# Nanobody substitutions at the surface of VapC

The target is the bacterial tRNA(fMet)-specific endonuclease VapC: MKLLIDANVLLDVLQNREPHVQSSSVVWKLCETEKAKGYVSALTFANLVYIMRKELEPKKIKETLDALSLIFEFSDFNVSDLTHAAELEWDDFEDALQSVTAERVHADYIITRNVRDFTKSKVVAFTPSELIARI

The starting binder is a 120-residue nanobody: EVQLVESGGGLVQPGGSLTLSCAASGSDSLILTMAWYRQAPGKKRELVAEIKFYGSTKYMDSVKGRFTISRDNAKNSVYLQMNSLRAEDTAVYYCAARTLSLDDLLGDHWGQGTLVTVSS

Structure prediction before any mutation:
Amino acid sequence: MKLLIDANVLLDVLQNREPHVQSSSVVWKLCETEKAKGYVSALTFANLVYIMRKELEPKKIKETLDALSLIFEFSDFNVSDLTHAAELEWDDFEDALQSVTAERVHADYIITRNVRDFTKSKVVAFTPSELIARI
Amino acid sequence: EVQLVESGGGLVQPGGSLTLSCAASGSDSLILTMAWYRQAPGKKRELVAEIKFYGSTKYMDSVKGRFTISRDNAKNSVYLQMNSLRAEDTAVYYCAARTLSLDDLLGDHWGQGTLVTVSS
Repeated sequence: MKLLIDANVLLDVLQNREPHVQSSSVVWKLCETEKAKGYVSALTFANLVYIMRKELEPKKIKETLDALSLIFEFSDFNVSDLTHAAELEWDDFEDALQSVTAERVHADYIITRNVRDFTKSKVVAFTPSELIARI
Repeated sequence: EVQLVESGGGLVQPGGSLTLSCAASGSDSLILTMAWYRQAPGKKRELVAEIKFYGSTKYMDSVKGRFTISRDNAKNSVYLQMNSLRAEDTAVYYCAARTLSLDDLLGDHWGQGTLVTVSS
């Protein structure tokens, strides 16, 4: 089972965001134990660095990202992905790029708290709780 | 492996104060969240106070204004200053931490607990 993991699911765990942290932690552990293949886009990677730099020194950010790299596979994107995402004309370009990335890595699902932002996605989006209920 | 060691529990009169301490040792990991939980006999364990590595805090309603959680990231330690103690605060208090490390990845850790008794 291949999952594209949106930033908000990762941040639920990293920042202990209630009430979502419990279900997002289950999805995280599925990827950590290799029961699911978790993909994280390069866009999400950059966003995580931006958020973490407000509170952590560069050395601690690198250590955190190294640990994430053992758990998740970071997916690049290229100009073609950006162009494809722009052609979708979604209100939120970053979500469109996540959808395009999910298609390119052949993800079965996008895992996000904001499922409504992905109603136009070819790859079905679930919340962490919705995924847990189906497995 | 992360080990959490609590201290500061004991017997105190109503209206009194205690400071609980918890130190995390044996880890090169990032300590994401540290927290205090408590469990009175016959009751569910409940979150008392929580602090994230960037200082954001959360308290249960019944302790708000009386208890203060703080952390020292350099010492990987969390403290709970408990003021205006009441009989209902009597419980075993547990330190908890969520960590991320290269060796153990995401982990949840608990201390052994320290007893706080509020009695006249």

The site on VapC is mostly helical. It includes hydrophobic residues such as V13, L14, W28, L56, A67, L70 and I71, alongside polar and charged ones such as Q15, N16, K29, E32, E55 and K60.

Numbering is sequential along each chain. From here on, VapC residues are marked as the target's, and all others belong to the binder. Every structure and binding outcome is a computational prediction, and none has been measured. The starting design is the first running best.

## 1. E50G and L105D

What happens when E50G in CDR2 is paired with L105D in CDR3?

The design scores far below the running best. E50 hydrogen-bonds to target N16, and L105 packs against target E32, L70 and I71. The variant has no reliable pose, but glycine cannot make that side-chain bond, and aspartate would bring negative charge to a hydrophobic patch beside a glutamate. Either could hurt.

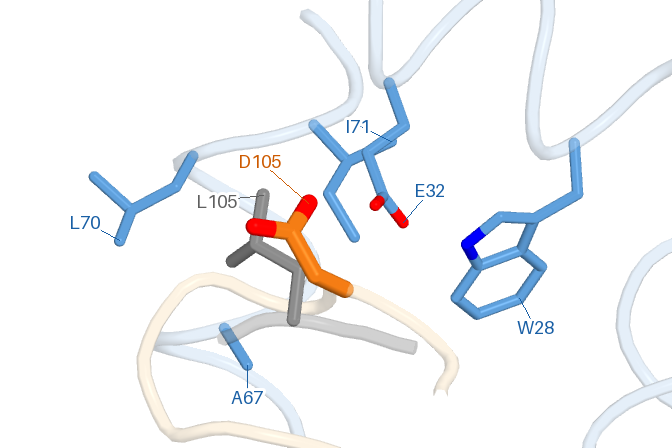
L105D laid onto the earlier pose, with the old side chain gray, the new one orange, and target W28, E32, A67, L70 and I71 blue. Each close-up shows one of several predicted models, with close polar atoms joined by dashes; the text counts only contacts that most of the models share.

## 2. S29D and D104N

How does the binder fare with S29D in CDR1 and D104N in CDR3?

It scores below the running best. S29 only grazes target K60, as D104 does target E32. These light contacts do not explain the drop, and the new side chains cannot be placed with confidence.

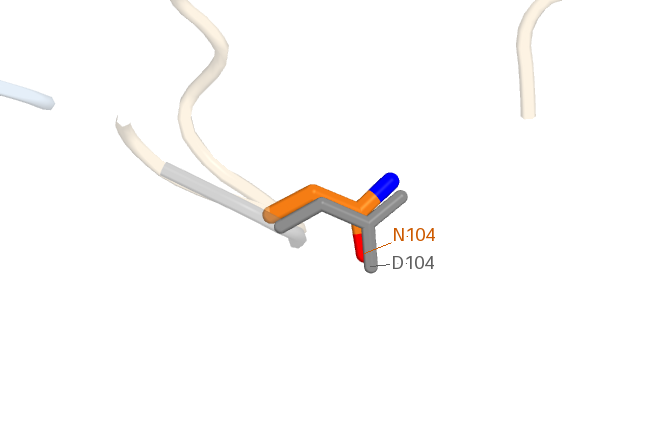
D104N, with no target residue close enough to be drawn.

## 3. F53R and L105I

Where do F53R in CDR2 and L105I in CDR3 leave the design?

This pair scores below the running best. F53 lies against target E55 and L56, and L105 against target E32, L70 and I71. Arginine might in principle pair with target E55, but no dependable pose supports that. The lost ring or isoleucine's different branching could be responsible.

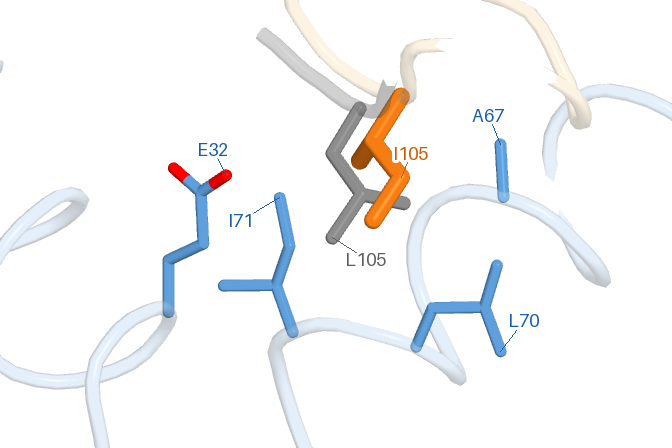
L105I beside target E32, A67, L70 and I71.

## 4. L30Y and K58R

What is the effect of L30Y in CDR1 together with K58R in CDR2?

The result scores below the running best. L30 rests on target L56 and T64, whereas K58 has no steady contact. A poor fit for the bulkier tyrosine is plausible, although the new pose is uncertain and the substitutions are not separated.

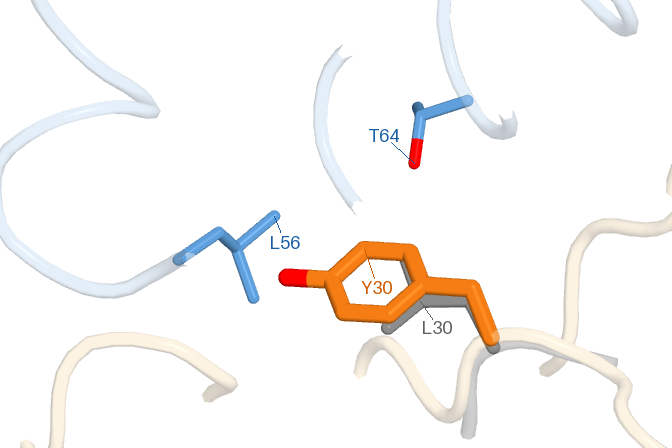
L30Y near target L56 and T64.

## 5. F53Y and L102A

Do F53Y in CDR2 and L102A in CDR3 help or hurt?

Together they score below the running best. F53 contacts target E55 and L56, and L102 covers target D66 and A67. Tyrosine adds a hydroxyl that needs accommodating, while alanine removes most of a hydrophobic side chain. Without a trustworthy pose, both remain possible causes.

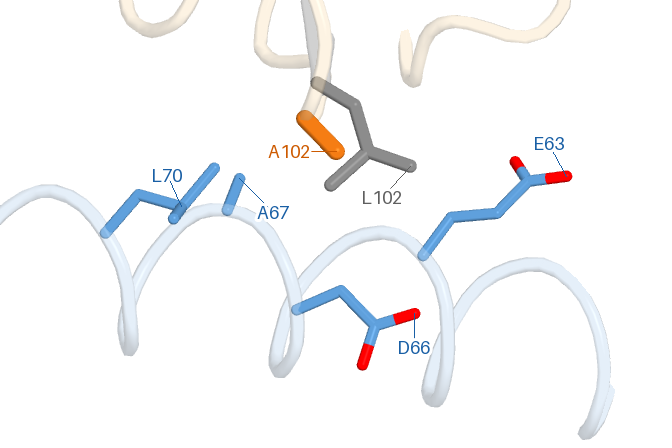
L102A with target E63, D66, A67 and L70.

## 6. E50T

What does E50T do on its own?

It scores below the running best. E50 reaches from CDR2 to hydrogen-bond with target N16. The variant's placement is unresolved, but threonine is probably too short to keep that bond.

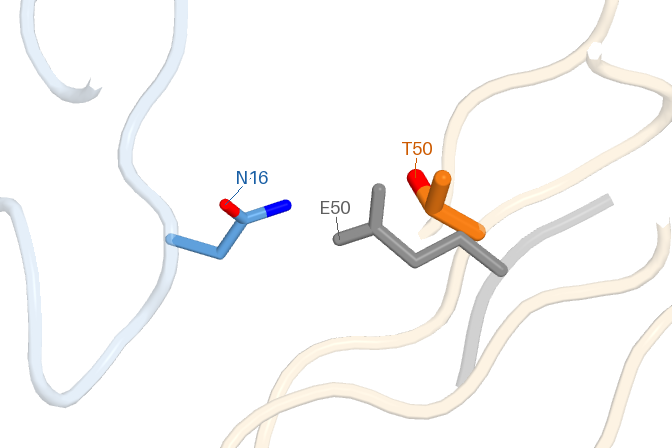
E50T and target N16.

## 7. E50T and Y54I

What if E50T comes with a second CDR2 substitution, Y54I?

The design scores above the running best and replaces it, so both substitutions carry forward. T50 has no steady contact, and target N16 loses both its bond to position 50 and its packing with K52. Y54 lay against target Q15 and E55; I54 now meets target I51 and E55, and F53 gains contact with target M52.

Because E50T alone is unfavorable, the gain in this background belongs to Y54I. The smaller aliphatic side chain may let CDR2 settle against hydrophobic surface, outweighing the lost bond.

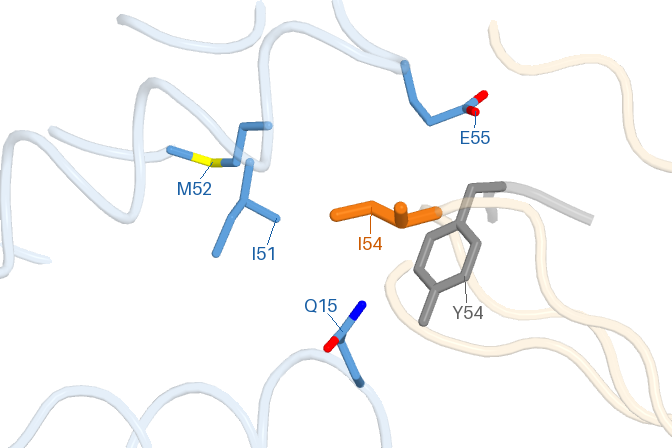
Y54I among target Q15, I51, M52 and E55.

## 8. S101V

How does the design respond to S101V in CDR3?

It scores far below the running best. S101 only brushes target A67 and the variant has no reliable pose, so contacts do not explain the loss. One possibility is that a β-branched valine distorts the loop between L100 and L102.

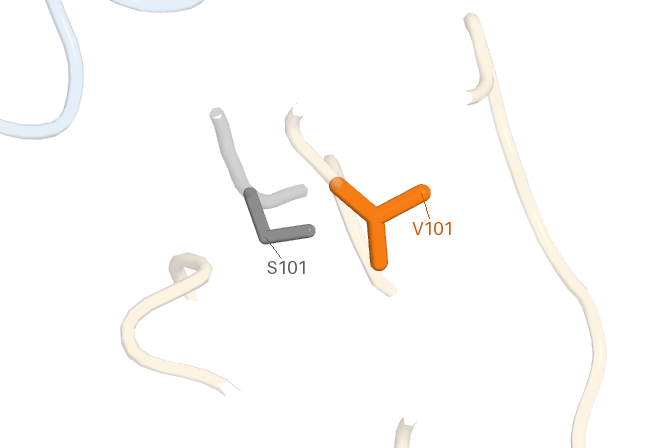
S101V laid onto the earlier pose, with no target residue near enough to be drawn.

## 9. F53L

What follows from F53L in CDR2?

Leucine scores above phenylalanine, and this design becomes the running best. F53 packed against target M52, whereas L53 only skims target L14, Q15, E55 and L56.

The gains appear elsewhere. The S27 backbone hydrogen-bonds to target K60, L30 packs against the same lysine, and N73 bonds to the backbone of target E55. D28 also no longer sits close to the like charge of target E63. The smaller side chain may allow the whole binder to seat differently.

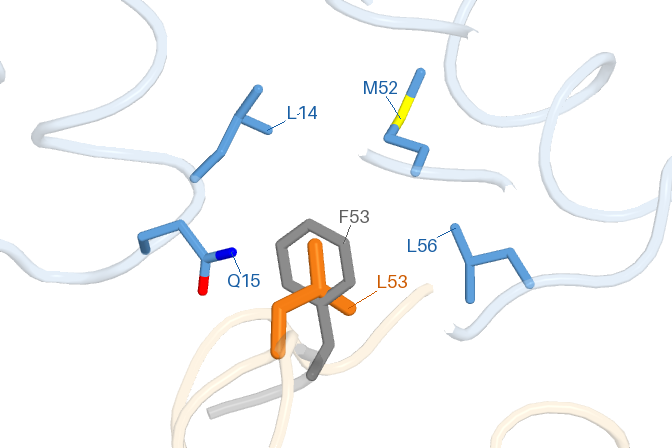
F53L with target L14, Q15, M52 and L56.

## 10. I54T and L100I

How do I54T in CDR2 and L100I in CDR3 compare with the running best?

They score far below it. In the running best, I54 packs against target Q15, I51 and E55, with a backbone hydrogen bond to that glutamine, while L100 sits on target A67 and L68. No convincing pose emerges for the variant. Threonine offers less hydrophobic surface and isoleucine moves a branch toward the backbone, so either patch could suffer.

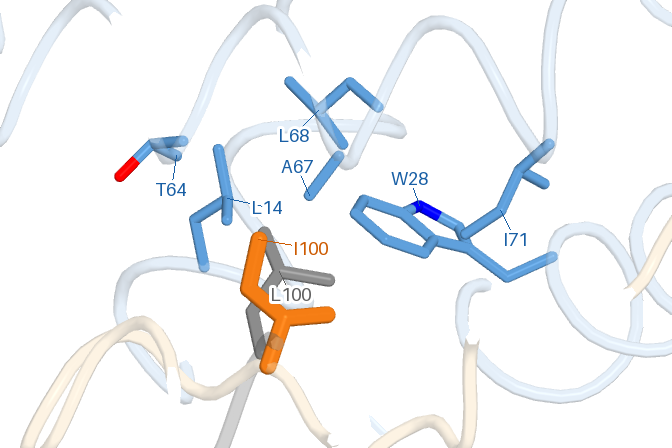
L100I amid target L14, W28, T64, A67, L68 and I71.

## 11. D28I and K52N

What comes of combining D28I in CDR1 with K52N in CDR2?

The combination scores above the running best, and both substitutions are kept. K52 made only glancing contact with target Q15, N16 and R17; N52 packs against target Q15 and hydrogen-bonds to its backbone. Position 28 stays peripheral, with aspartate grazing target E63 and isoleucine grazing target K60 and E63.

Elsewhere, S29 gains packing with target E63, L32 with target V13, and L53 with target E55. S27 loses its bond to target K60, and L30 leaves target K60 and T64. The new bond and the removal of an acid near a glutamate could both contribute.

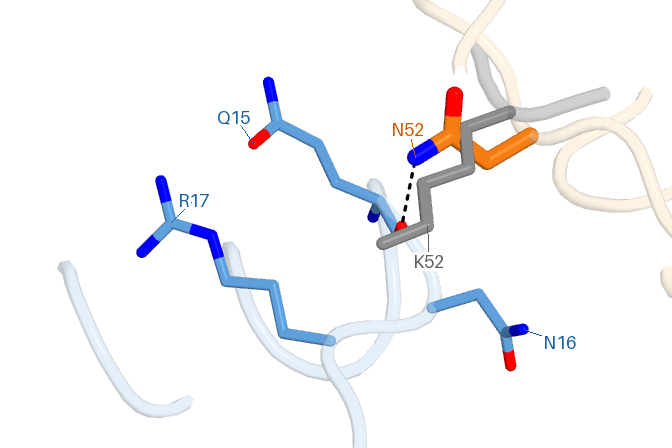
K52N beside target Q15, N16 and R17.

## 12. L30F and L105R

Where does a design with L30F in CDR1 and L105R in CDR3 land?

It scores far below the running best. L30 contacts target L56, and L105 contacts target E32, L70 and I71. Although arginine could attract the glutamate, its charge would suit the two hydrophobic residues poorly. The larger ring at position 30 may also matter, and the pose is too uncertain to decide.

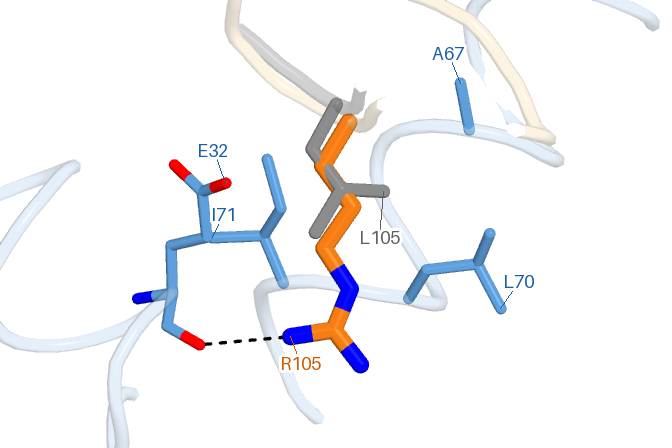
L105R near target E32, A67, L70 and I71.

## 13. N52A

What difference does N52A in CDR2 make?

Alanine scores far below the asparagine of the running best. A52 still packs against target Q15, but the hydrogen bond to its backbone is gone. L32 loses target V13, L53 shifts from target E55 to target L56, and L30 regains target T64. This single substitution suggests that asparagine's bond helps hold the binder in position.

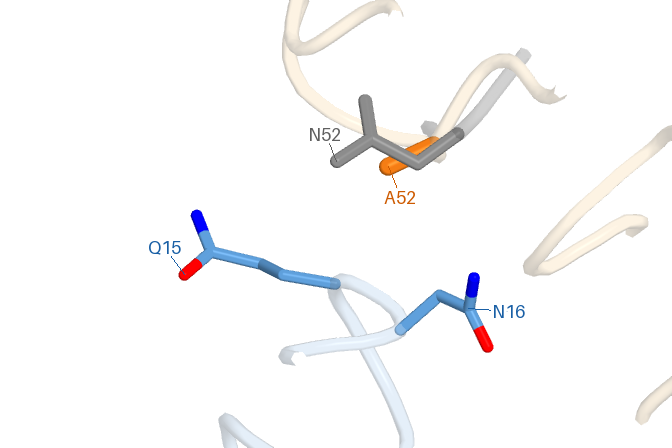
N52A with target Q15 and N16.

## 14. D104H and L106W

How does CDR3 take D104H together with L106W?

The pair scores far below the running best. D104 scarcely reaches target E32, but L106 nestles against target V13, W28 and K29, and its backbone hydrogen-bonds to target K29 and E32. Tryptophan may be too large for that space. The variant cannot be positioned reliably, however, and histidine may share the blame.

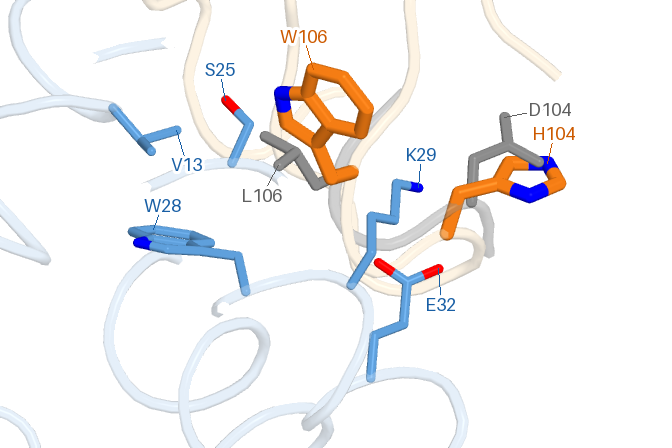
L106W and D104H laid onto the earlier pose, with target V13, S25, W28, K29 and E32.

## 15. L106I

What happens with L106I alone in CDR3?

The design scores far below the running best. I106 keeps contact with target W28, but loses leucine's packing with target V13 and K29 and its backbone bonds to target K29 and E32.

CDR1 shifts too, gaining hydrogen bonds from S27, I28 and S29 to target E63, K60 and T64, respectively. Meanwhile, S29 loses its bond to target K60, L30 leaves target L56, and L32 leaves target V13. Since leucine and isoleucine are isomers, shape appears to matter here beyond hydrophobicity.

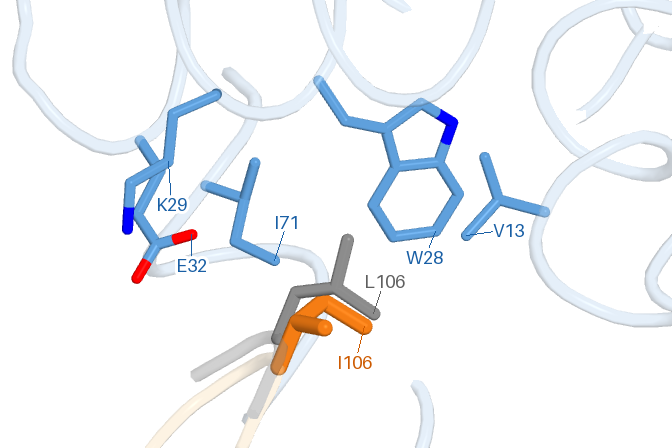
L106I among target V13, W28, K29, E32 and I71.

## 16. L30Y and L32Y

What do the CDR1 substitutions L30Y and L32Y do together?

They score far below the running best. L30 rests against target L56, and L32 against target V13 and L14. These aliphatic patches may lack room for larger, more polar rings, though no dependable pose shows which substitution is costly.

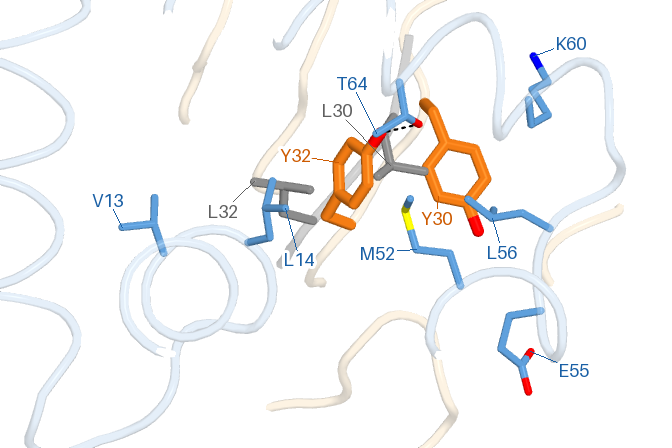
L30Y and L32Y with target V13, L14, M52, E55, L56, K60 and T64.

## 17. L30F and L105I

How does L30F in CDR1 fare alongside L105I in CDR3?

This design scores far below the running best. F30 keeps leucine's contact with target L56 and adds target T64, while I105 retains target E32, L70 and I71. The losses are indirect: L100 leaves target L68, and the L106 backbone loses its bond to target E32. Either substitution may displace CDR3 while keeping its own partners.

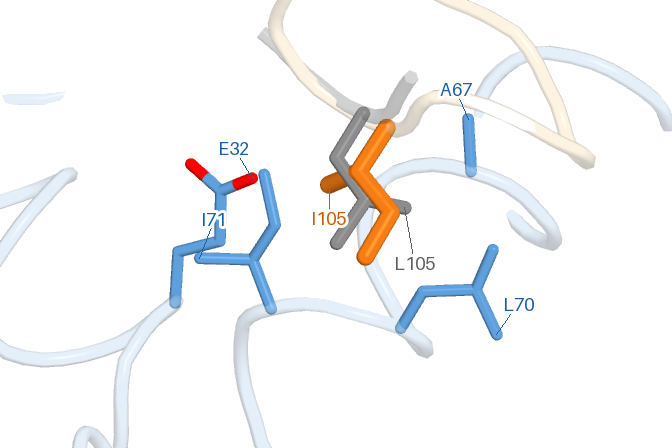
L105I against target E32, A67, L70 and I71.

## The overall best design

Design 11 is the overall best. It carries D28I, E50T, K52N, F53L and Y54I and scores far above the start, with a moderately confident predicted interface.

Its sequence is: EVQLVESGGGLVQPGGSLTLSCAASGSISLILTMAWYRQAPGKKRELVATINLIGSTKYMDSVKGRFTISRDNAKNSVYLQMNSLRAEDTAVYYCAARTLSLDDLLGDHWGQGTLVTVSS

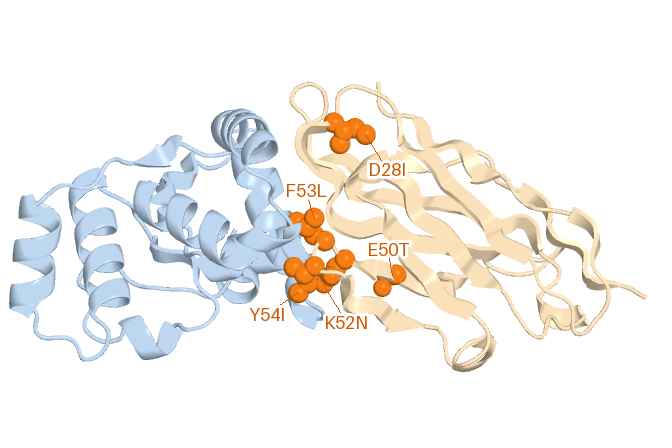
The final complex, with the target pale blue, the binder pale orange, and side chains that differ from the start as orange spheres.

## What VapC wants from a binder

The predictions favor a leucine-rich CDR3: L100 on target A67 and L68, L102 on target D66 and A67, L105 on target E32, L70 and I71, and L106 on target V13, W28 and K29. The evidence is clearest for L106, whose backbone also hydrogen-bonds to the target. The other leucines are changed only in paired substitutions, as are CDR1's L30 and L32, which cover target L56, V13 and L14. R98 bonds to target S25 and T33 contacts target N16, but neither is varied.

In CDR2, the predictions favor asparagine at 52, reaching the backbone of target Q15, and aliphatic side chains at 53 and 54 near target E55. Threonine at 50 is carried along without evidence of a benefit of its own.

They disfavor valine at 101, isoleucine at 106 and alanine at 52. With less certainty, they also argue against charge at 105, aromatic rings at 30, 32 or 106, and isoleucine in place of leucine at 100 or 105.